# Designing a minibinder for a bacterial PPOX class oxidoreductase

The target is a bacterial TIGR03618 family F420-dependent PPOX class oxidoreductase.

Target sequence: MPEMTPDEIDALLREPQIAVLSTANAKGRPEGSPVWFHYDGTAFRVLVHRDSRKARNVRENPQVSVTIDTRSAPYRGIVFRGIARLSGPNPKFRRDLAHRYLGSETGERYLAATRAMDTEDALVTIDVKSSYSWDYSKGF

Starting binder sequence: MSKFDKLVKLLNVTSAEDGEILAFVLLQIYDDFLADDDDYEENMKKVKKRVKKVLKQNGLEQYYDEVIEILEQ

Computed backbone of the complex, before any changes:
Amino acid sequence: MPEMTPDEIDALLREPQIAVLSTANAKGRPEGSPVWFHYDGTAFRVLVHRDSRKARNVRENPQVSVTIDTRSAPYRGIVFRGIARLSGPNPKFRRDLAHRYLGSETGERYLAATRAMDTEDALVTIDVKSSYSWDYSKGF
Amino acid sequence: MSKFDKLVKLLNVTSAEDGEILAFVLLQIYDDFLADDDDYEENMKKVKKRVKKVLKQNGLEQYYDEVIEILEQ
């Protein structure tokens, strides 16, 4: 199956896509959930609640994957596999992410409505180790 | 009616957009601590604590019981 080029991947991920973050606990129980993200070409950044299922899974098992795909034709997508690390709150990134996904006006209202939880964030940084992609418009 | 729609209807006390933002946030809290884990009661304590924080911060603490009822449906 034809893959996307690096430029096509960058273009896809420049848009505020919804990614699925896949994590698993130490016993291998999986969880997949939709997340907002930023990707800089080598790493993903995602915010989660520090006491969430996602955060607990990452602490127990840092192996994760990130899936982004289109929900309509032309069908294309990518799966990244990587190693996740947790760190504390990042207010600038929280703001940047809210603006990316909601726009500046709605993003500020979201930030205001959730200010009490700002210090309860954990930043998940995912160092990409491998990826594979598909673009059905090239061979479909 | 979905949980989202019920929460919007309940919390739309200032504007429809504020109710939608709050409904989204409250559902994300619930999903973050989803009770299909081994310890539903412990996970719900985490949910309840954070729901109360968000509602209190937004002047909506009076809706706490109804919000929890909707989330647990």

All structures and changes in binding described here are a computational model's predictions, not experimental observations.

## The binder's second and third helices

What happens when the binder's second helix takes I21F and D32E together? By the model, this candidate is less likely to bind, so the starting sequence remains the working design. Binder I21 lies against target R109 and Y110, whereas F21 touches T106 and R109 and leaves Y110. Binder E32 keeps the salt bridge to target K54 but loses the backbone hydrogen bond to R53. Either longer side chain could be disturbing the fit.

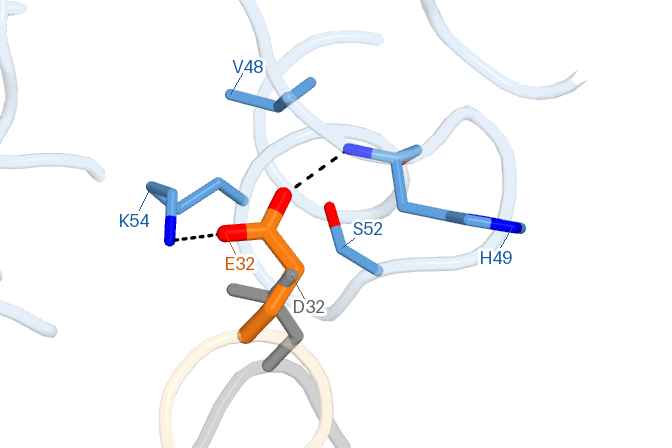
D32E beside target V48, H49, S52 and K54, with the old side chain in gray, the new one in orange and target residues in blue. The close-ups each come from a single predicted structure, whose polar contacts are dashed; only those that persist from model to model count as bonds in the text.

How does N58I, in the third helix, fare on its own? It lowers the predicted likelihood of binding and is dropped. Binder N58 hydrogen-bonds to the backbone of target A113. Isoleucine has no polar group to do this and finds no lasting contact, which probably accounts for the setback. Farther away, binder E17 also loses its bonds to target T106 and R109.

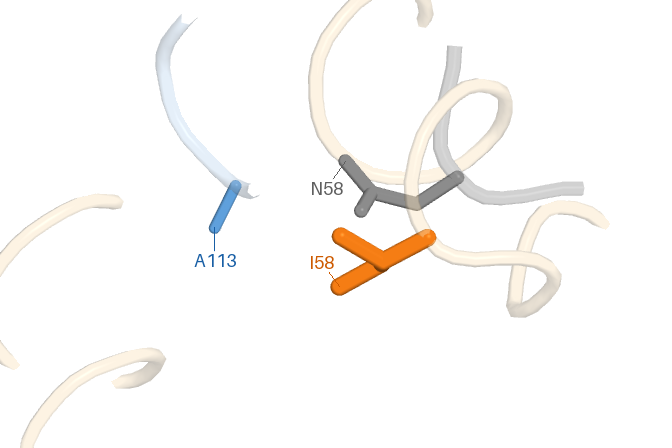
N58I with target A113.

What does L22A do in the second helix? The model finds this candidate less likely to bind, and leucine stays. Binder L22 only grazes target A113, and alanine has no stable contact at all. So small a loss hardly explains the result, though the leucine may fill space at the edge of the interface or support the binder's own fold.

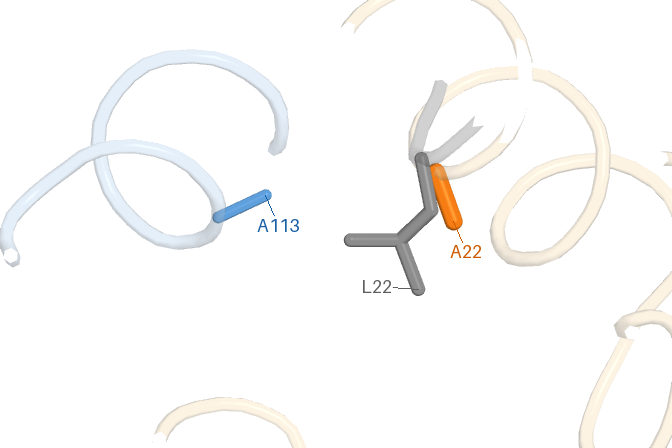
L22A with target A113.

What about I21V, paired with D36E in the loop after the second helix? The predicted chance of binding is about the same, and the working design stands. Binder V21 rests on target R109 and Y110 just as isoleucine does, suggesting that a smaller aliphatic side chain can serve here. Neither acid at binder position 36 makes a persistent contact. Binder Q28 gains a hydrogen bond to target Y110, with no net benefit.

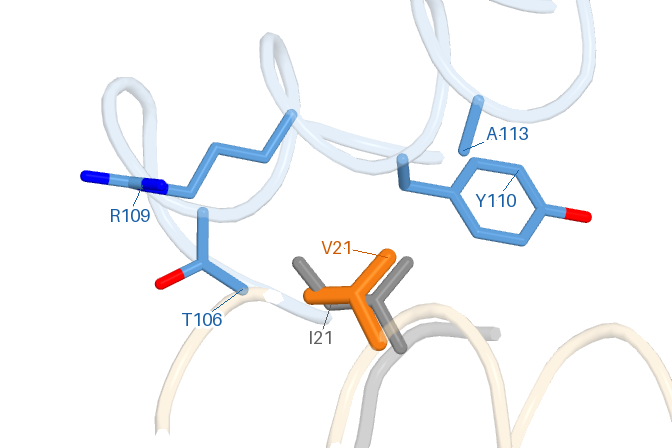
I21V among target T106, R109, Y110 and A113.

## Charged and polar positions around the contact patch

What follows from D18H in the second helix and N43R in the third? The model rates the candidate about as likely to bind as before, and neither substitution is kept. Binder H18 gives up the aspartate's salt bridge to target R109 and just brushes A113, so that bridge seems dispensable. Binder N43 only skims target R53, and the arginine replacing it finds no partner, as might be expected beside another positive charge.

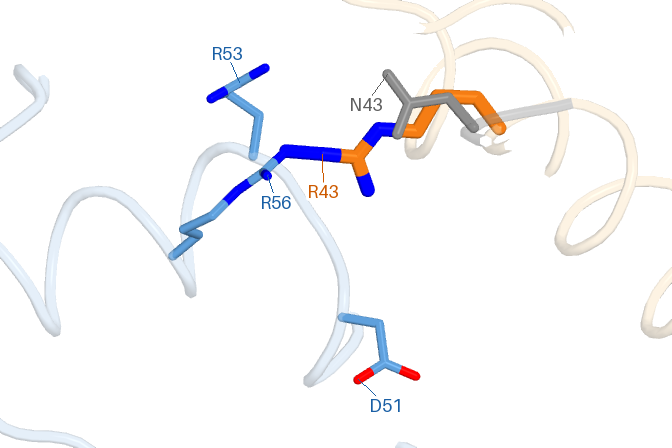
N43R near target D51, R53 and R56.

How do D32E and F33R in the second helix work with R50I in the third? Together they make binding less likely in the model and are set aside. Binder E32 again lacks the backbone bond to target R53. Binder F33 covers target H49, D51 and S52, but R33 reaches only H49, albeit with a hydrogen bond. Binder I50 also touches just H49, losing the arginine's salt bridges to target D51 and E120. Binder F24 comes away from target W36 and Y110 as well. No single substitution can be blamed.

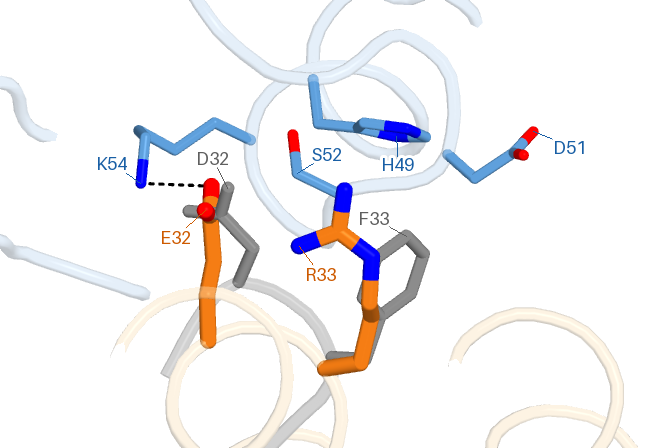
D32E and F33R with target H49, D51, S52 and K54.

What is the effect of E17G in the second helix, with S15N and D36S in the flanking loops? Predicted binding is essentially unchanged, so the working design stays. Binder N15 loses the serine's hydrogen bond to target R109, and G17 loses both the salt bridge to R109 and the hydrogen bond to T106. Binder S36 gains contact with target R53. Unless that gain offsets them, the lost bonds contribute little, perhaps because water competes for such polar groups.

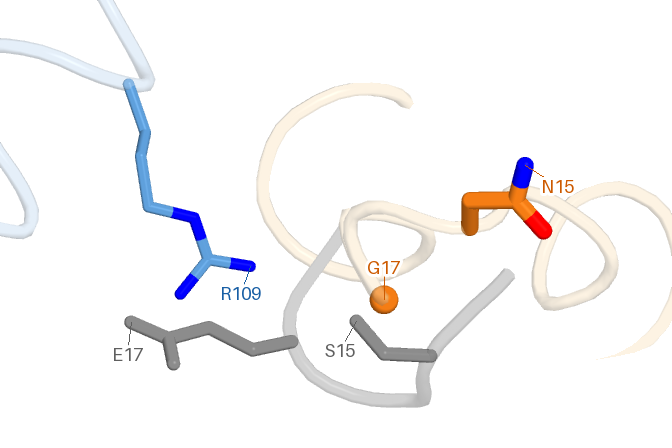
E17G and S15N near target R109, with the old binder overlaid on the new pose.

## The third helix and the loop before it

What comes of A35P in the loop and Q57H in the third helix? This candidate is more likely to bind, by the model, and becomes the working design. Binder P35 lightly touches target R53, where alanine has no regular contact. Binder Q57 hydrogen-bonds to the backbone of target A112, R115 and A116, while H57 keeps only the A112 bond and still rests on A116. The contacts do not explain the gain. Proline may stiffen the loop, or the histidine ring may sit well on the alanine.

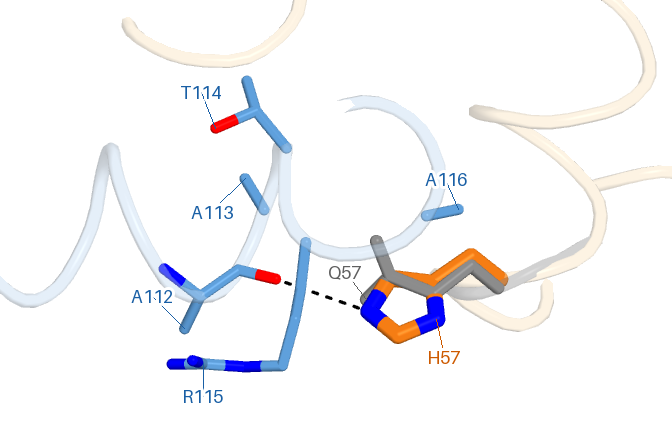
Q57H beside target A112, A113, T114, R115 and A116.

And R50Q alone, in the third helix? The predicted likelihood of binding rises, and the substitution is carried forward. Binder R50 forms salt bridges with target D51 and E120, hydrogen-bonds to H49 and touches M117. Q50 makes only a hydrogen bond to E120. The lost contacts do not account for an improvement, but a shorter, neutral side chain may be easier to accommodate here while still satisfying a polar partner.

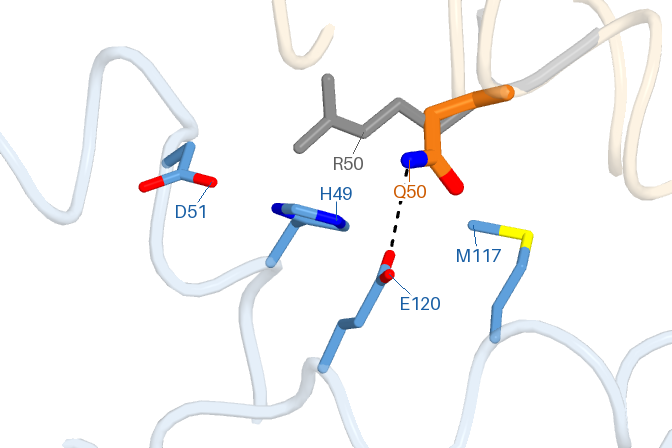
R50Q among target H49, D51, M117 and E120.

## The faces toward target H49 and the Y110 helix

How does the second helix respond to E17D, D32E and F33Y? The candidate comes out less likely to bind in the model and is not adopted. The shorter binder D17 loses its bonds to target T106 and R109. Binder E32 gains contact with target V48 and a hydrogen bond to the H49 backbone, but again loses the backbone bond to R53. Binder Y33 hydrogen-bonds to target H49 and leaves S52. D32E recurs in unfavorable candidates, which makes it suspect, although it is never tried alone.

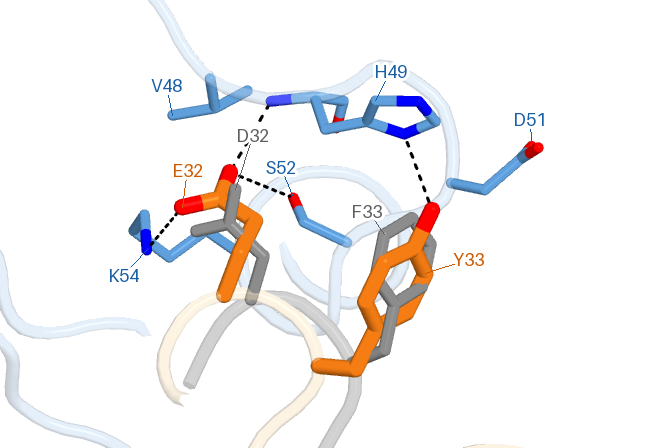
D32E and F33Y with target V48, H49, D51, S52 and K54.

What if I21V is combined with N58L? Binding becomes less likely, according to the model, and the working design is retained. Binder V21 again preserves the contacts with target R109 and Y110. Binder L58 touches target A113 but cannot hydrogen-bond to its backbone, and neighboring binder H57 loses its bond to target A112. Since I21V is tolerated in an earlier pairing and N58I is unfavorable alone, losing the asparagine is the likelier cause.

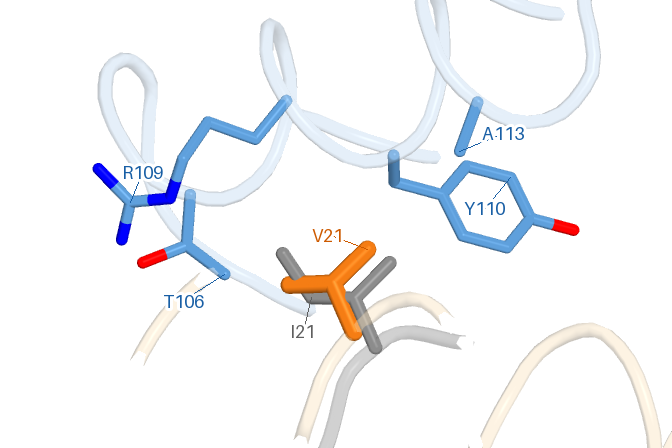
I21V with target T106, R109, Y110 and A113.

## The binder's body and the edges of the interface

What do G19A in the second helix and V67A in the fourth bring? The model judges this candidate more likely to bind, and both are kept. Neither position has a lasting contact with the target before or after, so the interface offers no direct explanation. Alanine favors a helix more than glycine or valine does, and the pair may stabilize the binder's fold.

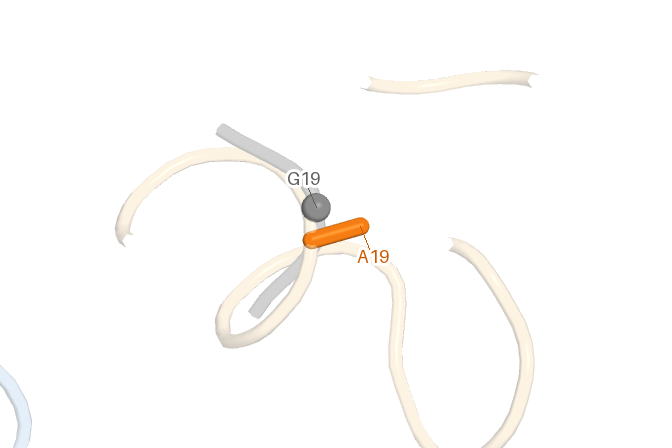
G19A, with no target residue close enough to be drawn.

How do L22Y and D31E in the second helix fare alongside N43D in the third? They raise the modelled likelihood of binding, and all three enter the working design. Binder Y22 packs against target A113, which leucine only grazes. Binder D43 forms salt bridges with target R53 and R56, a natural match for that positive patch. Binder position 31 stays out of contact. Binder Q28 also engages target Y110, and binder D32 bonds to the backbone of target H49. The added packing and charge pairing are both plausible contributors.

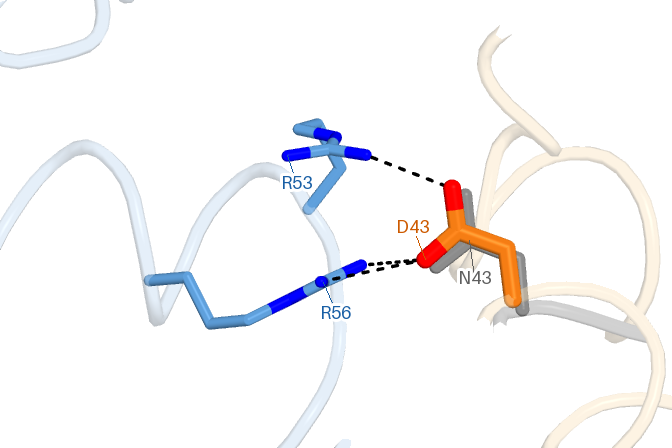
N43D with target R53 and R56.

What changes with E17A in the second helix and L34A in the following loop? The candidate is about equally likely to bind, by the model, and is not carried forward. Binder A17 gives up the salt bridge to target R109, again suggesting that it is optional. Binder A34 still touches target R53 but no longer reaches target E31, so the leucine's extra reach seems to add little.

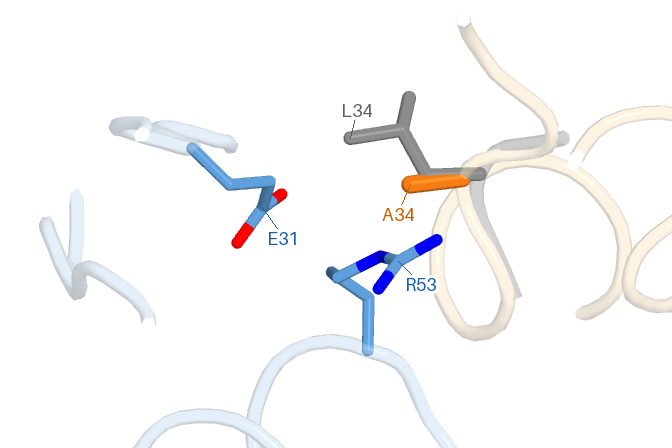
L34A with target E31 and R53.

## Side chains facing target R109 and its neighbors

What results from I21Y in the second helix and K53M in the third? This candidate is far less likely to bind in the model and is discarded. Like phenylalanine before it, binder Y21 touches target T106 and R109 but loses Y110. Binder M53 still touches target A116 and E120, but cannot form the lysine's salt bridge to E120. Binder F24 also leaves target W36, and binder Q28 stops packing against target Y110. A ring at position 21 may displace the helix, though the lost charge pair could matter too.

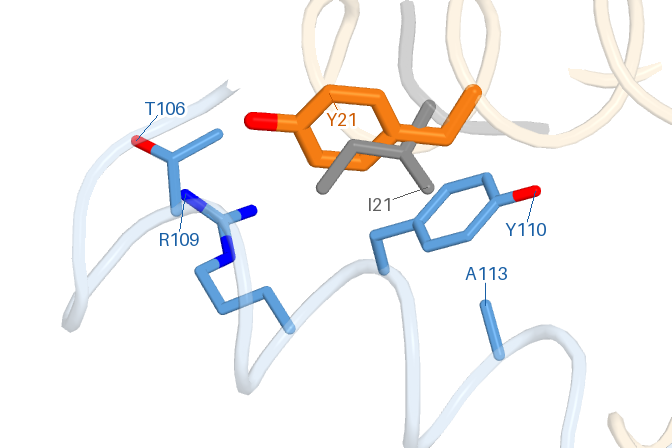
I21Y among target T106, R109, Y110 and A113.

How do E17K, L34Y and N58F perform together? The predicted chance of binding falls, leaving the working design in place. Binder K17 puts a positive charge beside target R109, replacing attraction with likely repulsion. Binder Y34 loses target E31 and scarcely reaches R53. Binder F58 touches target A113 without the backbone hydrogen bond. Each could contribute, and the result fits the other hydrophobic replacements of N58.

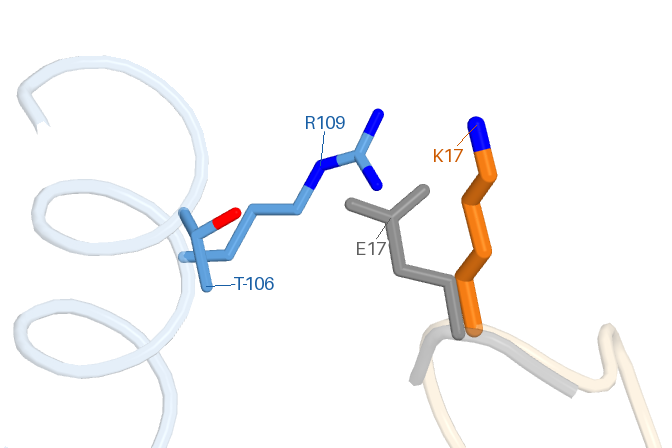
E17K near target T106 and R109.

What does I21L do together with D39E, in the loop before the third helix? The model sees about the same likelihood of binding, so neither is adopted. Binder L21 keeps target R109 and Y110 while losing T106. Binder E39 reaches farther than aspartate and forms salt bridges with target R53 and R56, but binder D36 loses its own bridge to R53. The acids may simply be trading places at a patch that is already served.

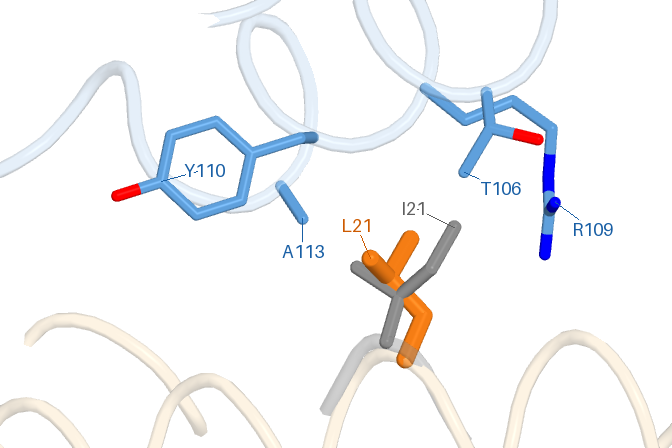
I21L among target T106, R109, Y110 and A113.

## What this target wants from a binder

The best design overall is the working design carrying G19A, L22Y, D31E, A35P, N43D, R50Q, Q57H and V67A. By the model, it is far more likely to bind than the starting sequence, and its interface is predicted with confidence.

Final binder sequence: MSKFDKLVKLLNVTSAEDAEIYAFVLLQIYEDFLPDDDDYEEDMKKVKKQVKKVLKHNGLEQYYDEAIEILEQ

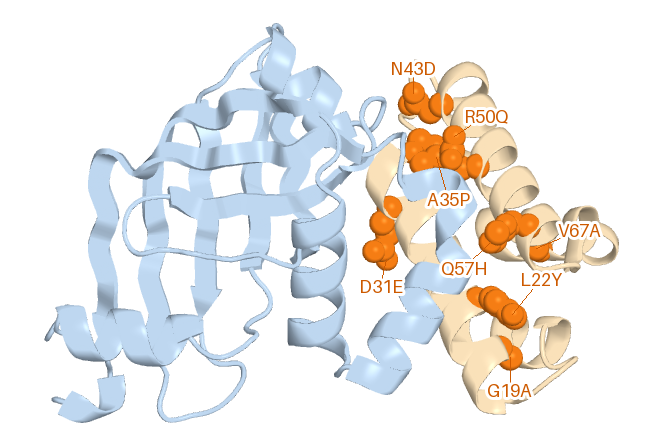
The final complex, with the target in pale blue, the binder in pale orange and side chains that differ from the start as orange spheres.

The predictions favor a hydrophobic face against the target's Y110 helix. Binder I21, F24, V25, I29 and V54 cover target W36, R109, Y110, T114 and M117, although only position 21 is varied. It suits isoleucine and tolerates valine or leucine, while aromatic rings there lose Y110 and appear only in poorer candidates. Position 22 seems to want bulk against target A113, as tyrosine provides, and fares worse with alanine.

Among the polar positions, the predictions favor binder N58 for its bond to the target A113 backbone, with H57 nearby, and glutamine over arginine at 50. They support an acid at 43 facing target R53 and R56, and keeping binder K53 opposite target E120 and binder D32 and F33 beside target H49 and S52. Apart from 50 and 58, these preferences rest on combined substitutions, as does the apparent value of P35, A19 and A67 in shaping the binder.

The salt bridges to target R109 look individually optional, and further acids near target R53 bring no clear predicted gain. The predictions argue against hydrophobic residues at binder position 58 and, more tentatively, against rings at 21, glutamate at 32 and a positive charge at 17.